How does a binder grip a surface where aromatic rings alternate with residues that have almost no side chain? This largely helical site on the Rap1a immunity protein domain-containing protein from Methylococcus mixes phenylalanine and tyrosine with glycine and alanine. A partner must follow that uneven contour while accommodating several acidic groups and a histidine.

Target sequence: MNIKAIAAGVIWAATMAATPAGAVTVDDFVIHDAKDLADLCATPPSDPAHVAALQFCYGYMQGAYDYYLAERKGPDVEHFVCLPQPEPSREAVARLFIAWLKAHPGHHREAAVEVLFQFGADKWPCPEKKEAATSEPKS

Starting minibinder, 66 residues: SRRRRLIQEVLLYYFVLKLYIGFTIKYAEDLKKNGATEDEKKELSMFIEAVEKTIKRMLDVIDELN

In silico complex, binder last:
């Protein structure tokens, strides 16, 4: 499914007819810290790289989750993120992550994958498993 | 440990790159079928370069493992 039919839905009016957005550069796609990820995910529809930025935002989040699942195979492995069913859309996850990071500015310069999973554990904790000696998937 | 963190970072890049490469190929296929504007060609170049830089980052991490 092609997603080139984006954009149209957002708007409001007005006198912004001649506001050129600053272009996202290739370096913005190489994600290091949580701020890099959130900024990429928040790339506005007016940016020429909007579609690319969102695809990379979603790819990073999906890739991190795929890695998390690959590390936690087996009947006795504990999980610390329990997504609801049906799973939230990628767009919804990105929007929630952006808002969450704004509320947690101390995490901006921490590794993106670590912060992403802190957000996931906070938003969708697993029931009944708070006593397990489960740490974030770090160290 | 530092070594464990580096291995985890390489594995993360492996999974992320599978997604990046997959949609880059899909985008390139769509442009091949439908024709590409100059802006679309530039965007495809950005996808490819972003993949290359992510691979380079992964290779740099591998080098630190020695």
């Amino acid at each position: 499914m092609n997603i080139k039919a984006i954009a149209a839905g957002v708007i409001w009016a007005a006198t912004m007819a001649a506001t050129p957005a600053g272009a996202v550069t290739v370096d913005d796609f190489v994600i290091h810290d949580a701020k890099d990820l959130a900024d990429l995910c928040a790339t506005p529809p007016s940016d020429p790289a909007h579609v690319a930025a969102l695809q990379f935002c979603y790819g990073y989040m999906q890739g991190a989750y795929d890695y998390y699942l690959a590390e936690r195979k087996g009947p006795d492995v504990e999980h610390f993120v329990c997504l609801p069913q049906p799973e939230p859309s990628r767009e919804a996850v990105a929007r929630l992550f952006i808002a969450w990071l704004k509320a947690h500015p101390g995490h901006h310069r921490e590794a993106a994958v670590e912060v992403l999973f802190q957000f996931g554990a906070d938003k969708w904790p697993c029931p009944e498993k708070k006593e397990a000696a489960t740490s974030e998937p770090k160290s | 440990s530092r070594r464990r963190r580096l291995i985890q970072e390489v594995l993360l890049y492996y999974f992320v790159l599978k997604l990046y490469i997959g949609f880059t190929i899909k985008y390139a296929e769509d442009l091949k079928k439908n024709g590409a504007t100059e802006d679309e060609k530039k965007e495809l170049s950005m996808f490819i370069e972003a993949v290359e830089k992510t691979i380079k980052r992964m290779l740099d991490v591998i080098d630190e493992l020695n």

All structures and binding outcomes here are computed predictions, not measurements. Each round alters the reference, meaning the best design so far, and is compared with it. The starting design, which meets the target with two helices, is the first reference.

Q: What do Leu19Tyr in binder helix 1 and Phe47Ile in helix 2 do together?

A: They are predicted to stabilize the complex greatly, and both enter the reference. Leu19 rests against target Gly59 and Gln62. Tyrosine keeps these, extends over Gly63 and hydrogen-bonds to Asp66, plausibly because a flat ring can lie close to glycines while its hydroxyl reaches the acid. Ile47 retains target Phe56 and trades Ala52 for Phe29, and binder Val51 now meets Phe56 too. Neither substitution can be credited alone.

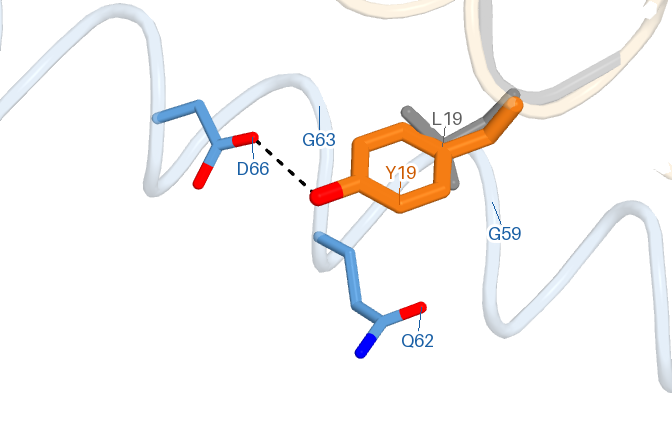
Leu19Tyr beside target Gly59, Gln62, Gly63 and Asp66, with the old binder overlaid on the new pose (old side chain gray, new orange, target blue). The close-ups each come from a single predicted structure, whose polar contacts are dashed; a bond that most other predictions lack is treated as absent in the text.

Q: How does Phe23Leu in helix 1 fare?

A: The variant is predicted to bind far more weakly, so Phe23 stays. Its ring spans target Ala52, Gln55 and Phe56, whereas leucine reaches only Gln55. Hydrophobicity alone seems insufficient without the ring's breadth.

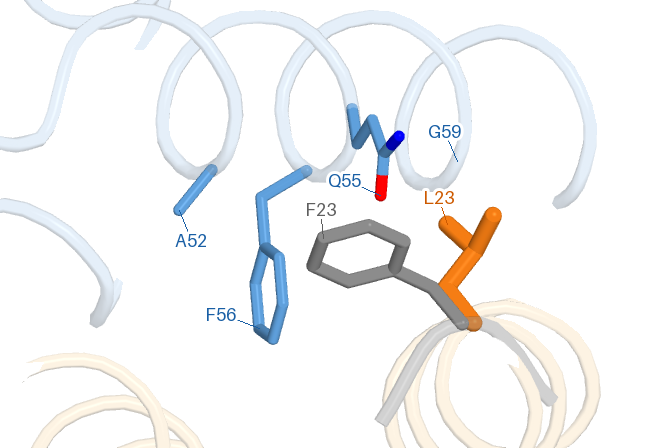
Phe23Leu with target Ala52, Gln55, Phe56 and Gly59.

Q: What follows from pairing Tyr19Asn with Arg57His in helix 2?

A: The pair is predicted to be damaging and is dropped. Asn19 still hydrogen-bonds to target Asp66 but no longer packs against it or Gly63, suggesting that the bond cannot replace the ring. His57 gives up arginine's hydrogen bond to target His32 and touches Val30 instead. Other helix 1 contacts also shift, and either substitution could be responsible.

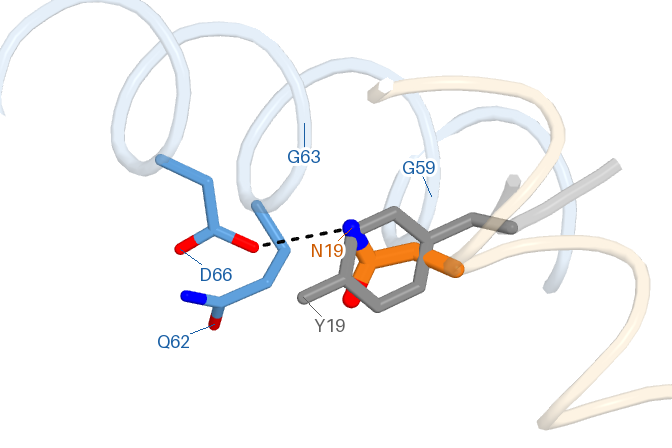
Tyr19Asn with target Gly59, Gln62, Gly63 and Asp66.

Q: Does the change of branching in Ile47Leu matter?

A: It is predicted to be tolerated without gain, and Ile47 remains. Leucine keeps target Phe29 and Phe56 and adds Ala52, while binder Val51 loses Phe56. Either aliphatic shape appears to suit these rings.

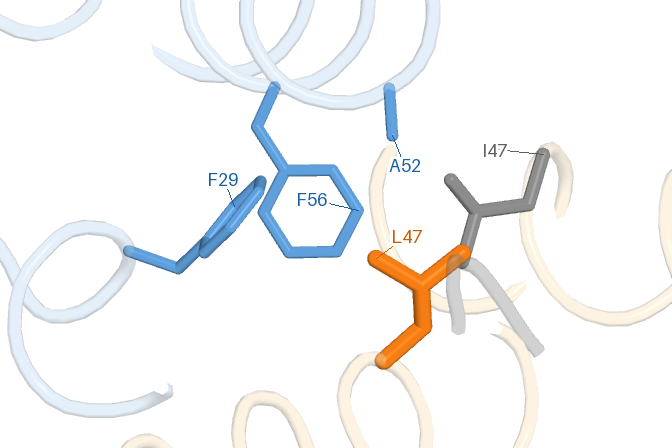
Ile47Leu with target Phe29, Ala52 and Phe56.

Q: What is the effect of Val16Arg in helix 1?

A: It is predicted to destabilize the complex, so Val16 is kept. Valine sits against target Tyr60 and Gly63, and arginine retains only Tyr60. A long, charged chain probably fits poorly here, and it finds no salt bridge in return.

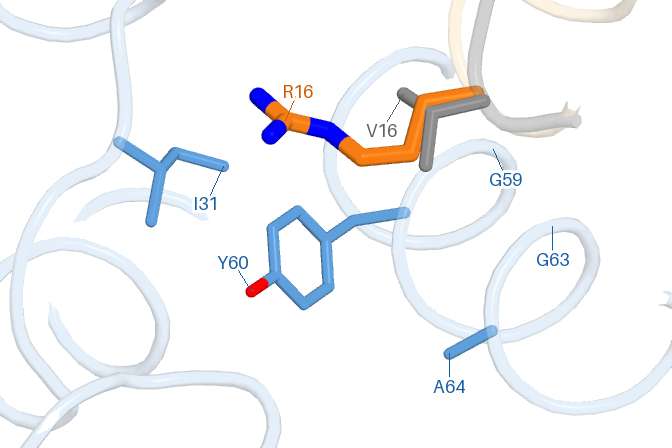
Val16Arg with target Ile31, Gly59, Tyr60, Gly63 and Ala64.

Q: What happens when Arg57Glu reverses a charge?

A: This variant is predicted to bind more tightly and becomes the reference. Both side chains touch and hydrogen-bond to target His32, so the contacts do not explain the gain. A carboxylate may simply be the better partner for this histidine.

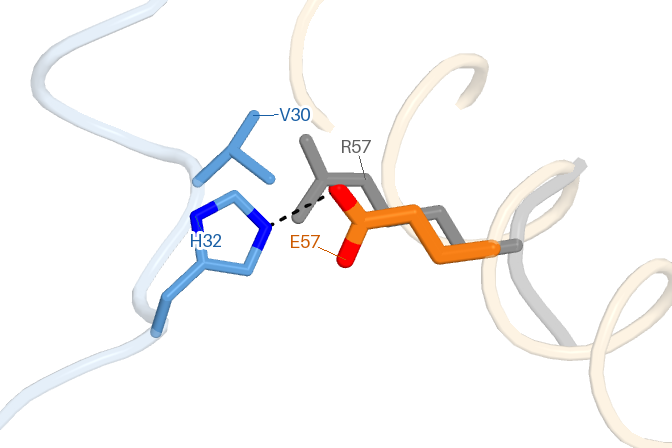
Arg57Glu with target Val30 and His32.

Q: What does the added hydroxyl of Phe15Tyr do in helix 1?

A: Predicted binding is essentially unchanged, and Phe15 stays. Either ring lies along target Gly63, Asp66, Tyr67 and Ala70, and the hydroxyl gains no hydrogen bond to the target.

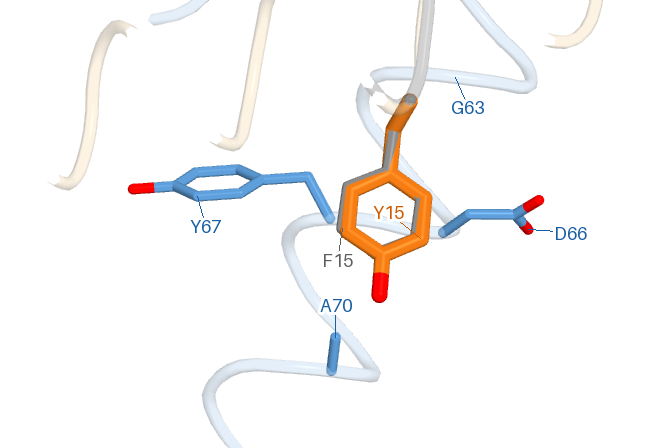
Phe15Tyr with target Gly63, Asp66, Tyr67 and Ala70.

Q: How does the complex respond to Tyr20Lys in helix 1?

A: The substitution is predicted to be damaging and is set aside. Tyr20 covers target Phe56 and Gly59. Lysine keeps Phe56 and hydrogen-bonds to the backbone of target Phe29 and Val30, but leaves Gly59. Among other shifts, binder Leu12 loses target Ala64. The new bonds apparently fail to repay the lost ring packing and the cost of partly burying a charge.

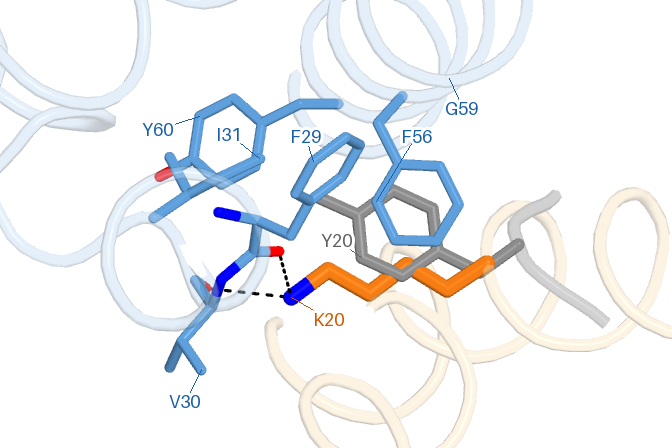
Tyr20Lys with target residues including Phe29, Val30, Phe56 and Gly59.

Q: What comes of Arg5Glu in helix 1 with Glu49Tyr in helix 2?

A: The variant is predicted to bind more weakly, and the reference stands. Position 5 has no lasting contact with the target in either form, and Tyr49 touches target Val26 just as glutamate does. These contacts leave the loss unexplained.

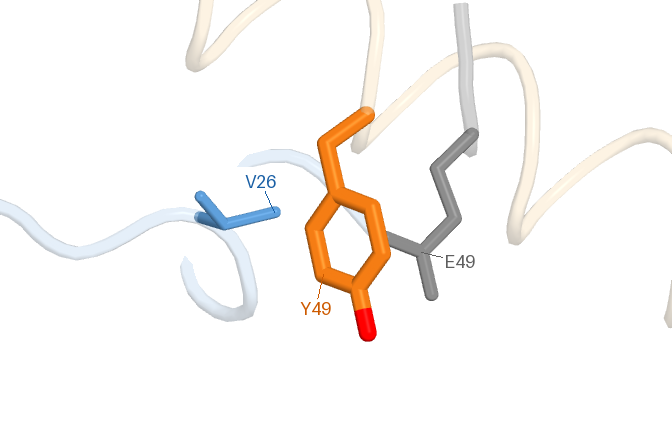
Glu49Tyr with target Val26.

Q: How do Glu43Ile and Ile47Val, a turn apart in helix 2, perform?

A: Together they are predicted to be advantageous, and both are carried forward. Position 43 moves from target Ala52 to Pro48 and Ala49, and binder Asp39 also reaches Pro48. The smaller Val47 keeps target Phe29 and Phe56, although binder Val51 loses Phe56. Isoleucine plausibly suits the nonpolar proline and alanine better than an acid does, but its share of the gain is not isolated.

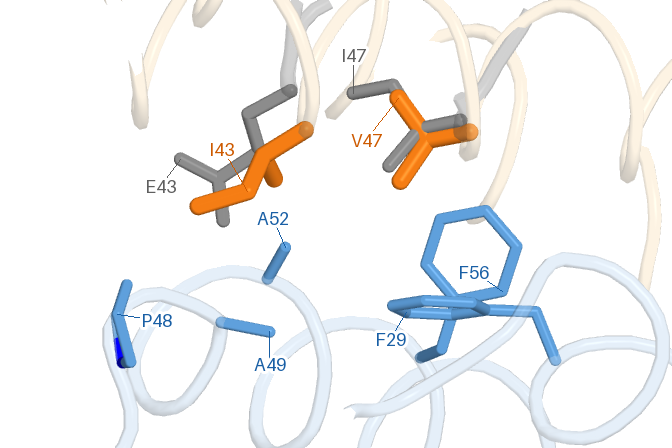
Glu43Ile and Ile47Val with target Phe29, Pro48, Ala49, Ala52 and Phe56.

Q: What does Leu11Phe change in helix 1?

A: It is predicted to be neutral, so Leu11 remains. Both residues lean on target Tyr67 alone, and the larger ring finds no further partner.

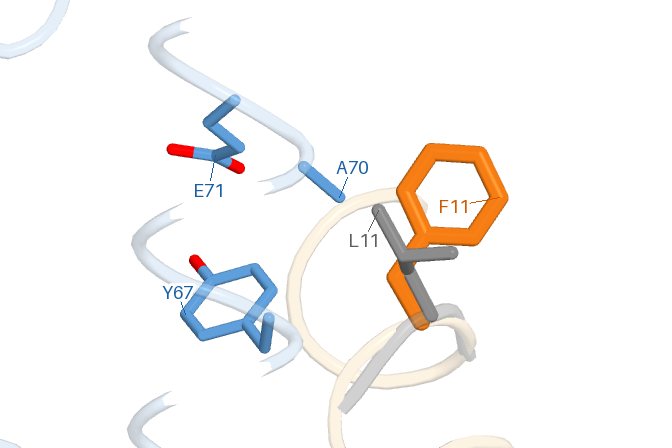
Leu11Phe with target Tyr67, Ala70 and Glu71.

Q: What about Met46Phe with Ala50Ser in helix 2?

A: This combination is predicted to destabilize the complex and is not kept. Position 46 still meets target Val24, Thr25, Val26 and Phe29, and position 50 still meets Phe29, so the contacts reveal no cause. A rigid ring might fit less well than flexible methionine, or a hydroxyl might be unwelcome beside Phe29.

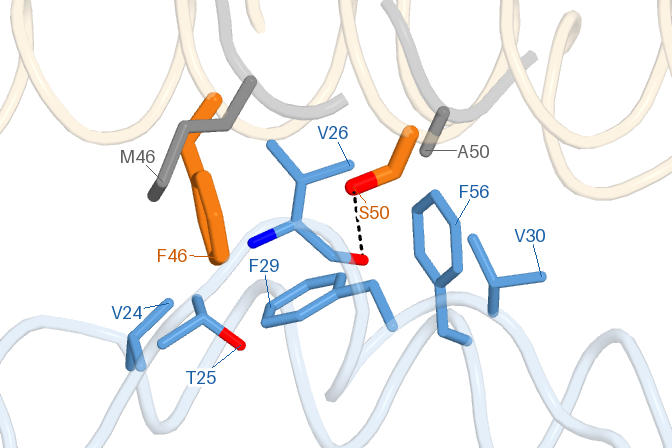
Met46Phe and Ala50Ser with target residues including Val24, Thr25, Val26 and Phe29.

Q: How does Phe15Leu fare alongside Asp39Pro in helix 2?

A: The pair is predicted to be tolerated, leaving the reference as it is. Leu15 releases target Ala70 but holds Gly63, Asp66 and Tyr67, while Pro39 loses the contact with target Pro48. Neither lost contact appears essential.

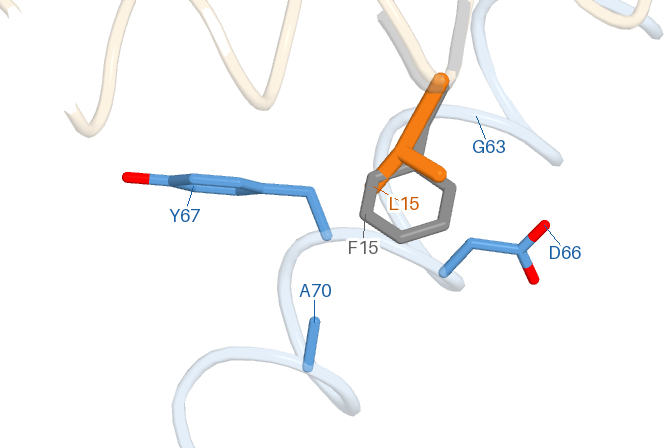
Phe15Leu with target Gly63, Asp66, Tyr67 and Ala70.

Q: What happens when Leu12Gln puts an amide on helix 1?

A: The variant is predicted to bind about as tightly, and Leu12 stays. Glutamine keeps target Tyr67 and Val113 but not Ala64, and binder Gln8 slips off Tyr67. This position seems able to accept a neutral polar group.

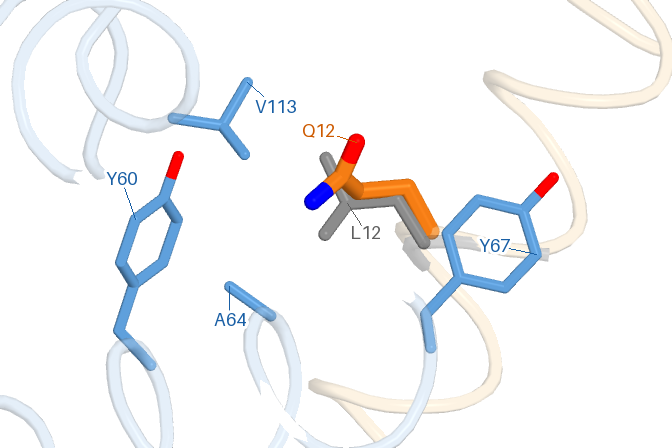
Leu12Gln with target Tyr60, Ala64, Tyr67 and Val113.

Q: What results from Ile43Trp together with Ala50Val?

A: They are predicted to destabilize the complex severely, and neither is retained. Trp43 adds target Val24 to Pro48 and Ala49, and Val50 adds target Val26 and Phe56 to Phe29. Yet binder Asp39, Val47 and Glu57 lose their packing against Pro48, Phe29 and His32, respectively. Extra bulk at either position may disturb the seating of helix 2.

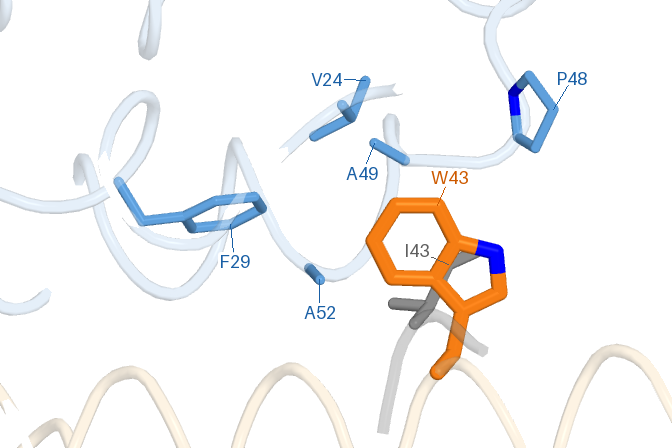
Ile43Trp with target Val24, Phe29, Pro48, Ala49 and Ala52.

Q: What is the effect of Phe15Ala?

A: It is predicted to be tolerated, with no gain to displace the reference. Alanine keeps target Gly63 but gives up Asp66, Tyr67 and Ala70. As the tyrosine and leucine variants also suggest, this broadly contacting position seems to depend little on its side chain.

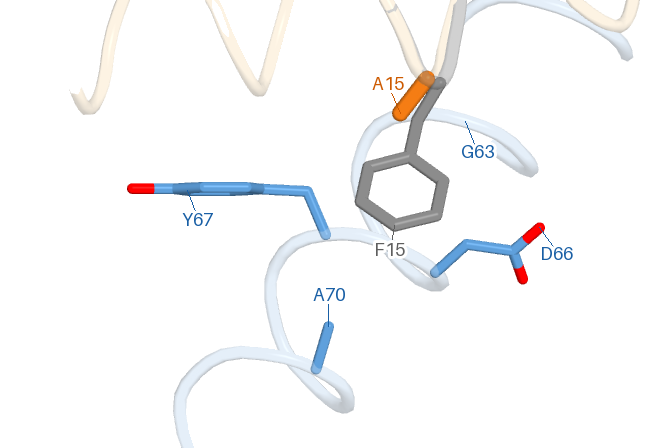
Phe15Ala with target Gly63, Asp66, Tyr67 and Ala70.

The best design overall carries Leu19Tyr, Glu43Ile, Phe47Val and Arg57Glu. It is predicted to bind far more tightly than the start, with a confidently modelled interface.

Final sequence: SRRRRLIQEVLLYYFVLKYYIGFTIKYAEDLKKNGATEDEKKILSMVIEAVEKTIKEMLDVIDELN

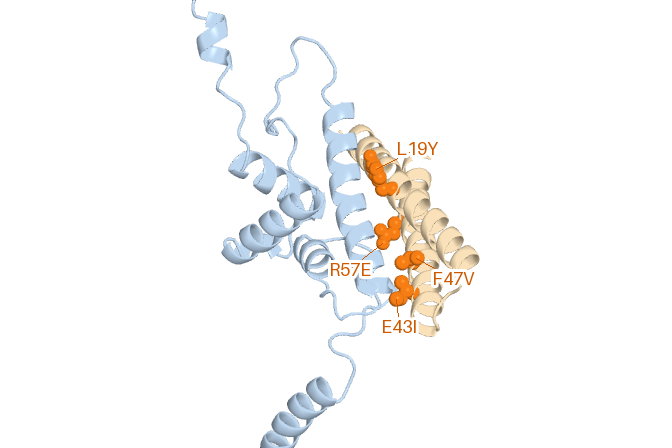
The whole final complex, with the target pale blue, the binder pale orange and side chains that differ from the start as orange spheres.

On binder helix 1, the predictions favor compact Val16 against target Tyr60 and Gly63, followed by aromatic rings at 19, 20 and 23. Tyr19 covers the target's glycines and bonds to Asp66, while Tyr20 and Phe23 both meet Phe56. Binder positions 11, 12 and 15 are more permissive.

On helix 2, they favor moderate aliphatic side chains, with Ile43 at target Pro48 and Ala49 and Val47 at Phe29 and Phe56. They also favor keeping binder Met46 and Ala50, though the evidence for these choices comes from paired substitutions. Glutamate is preferred at 57, opposite target His32. The predictions argue against long positive side chains at binder positions 16 and 20, removing the ring at 23, and enlarging 43 and 50 together.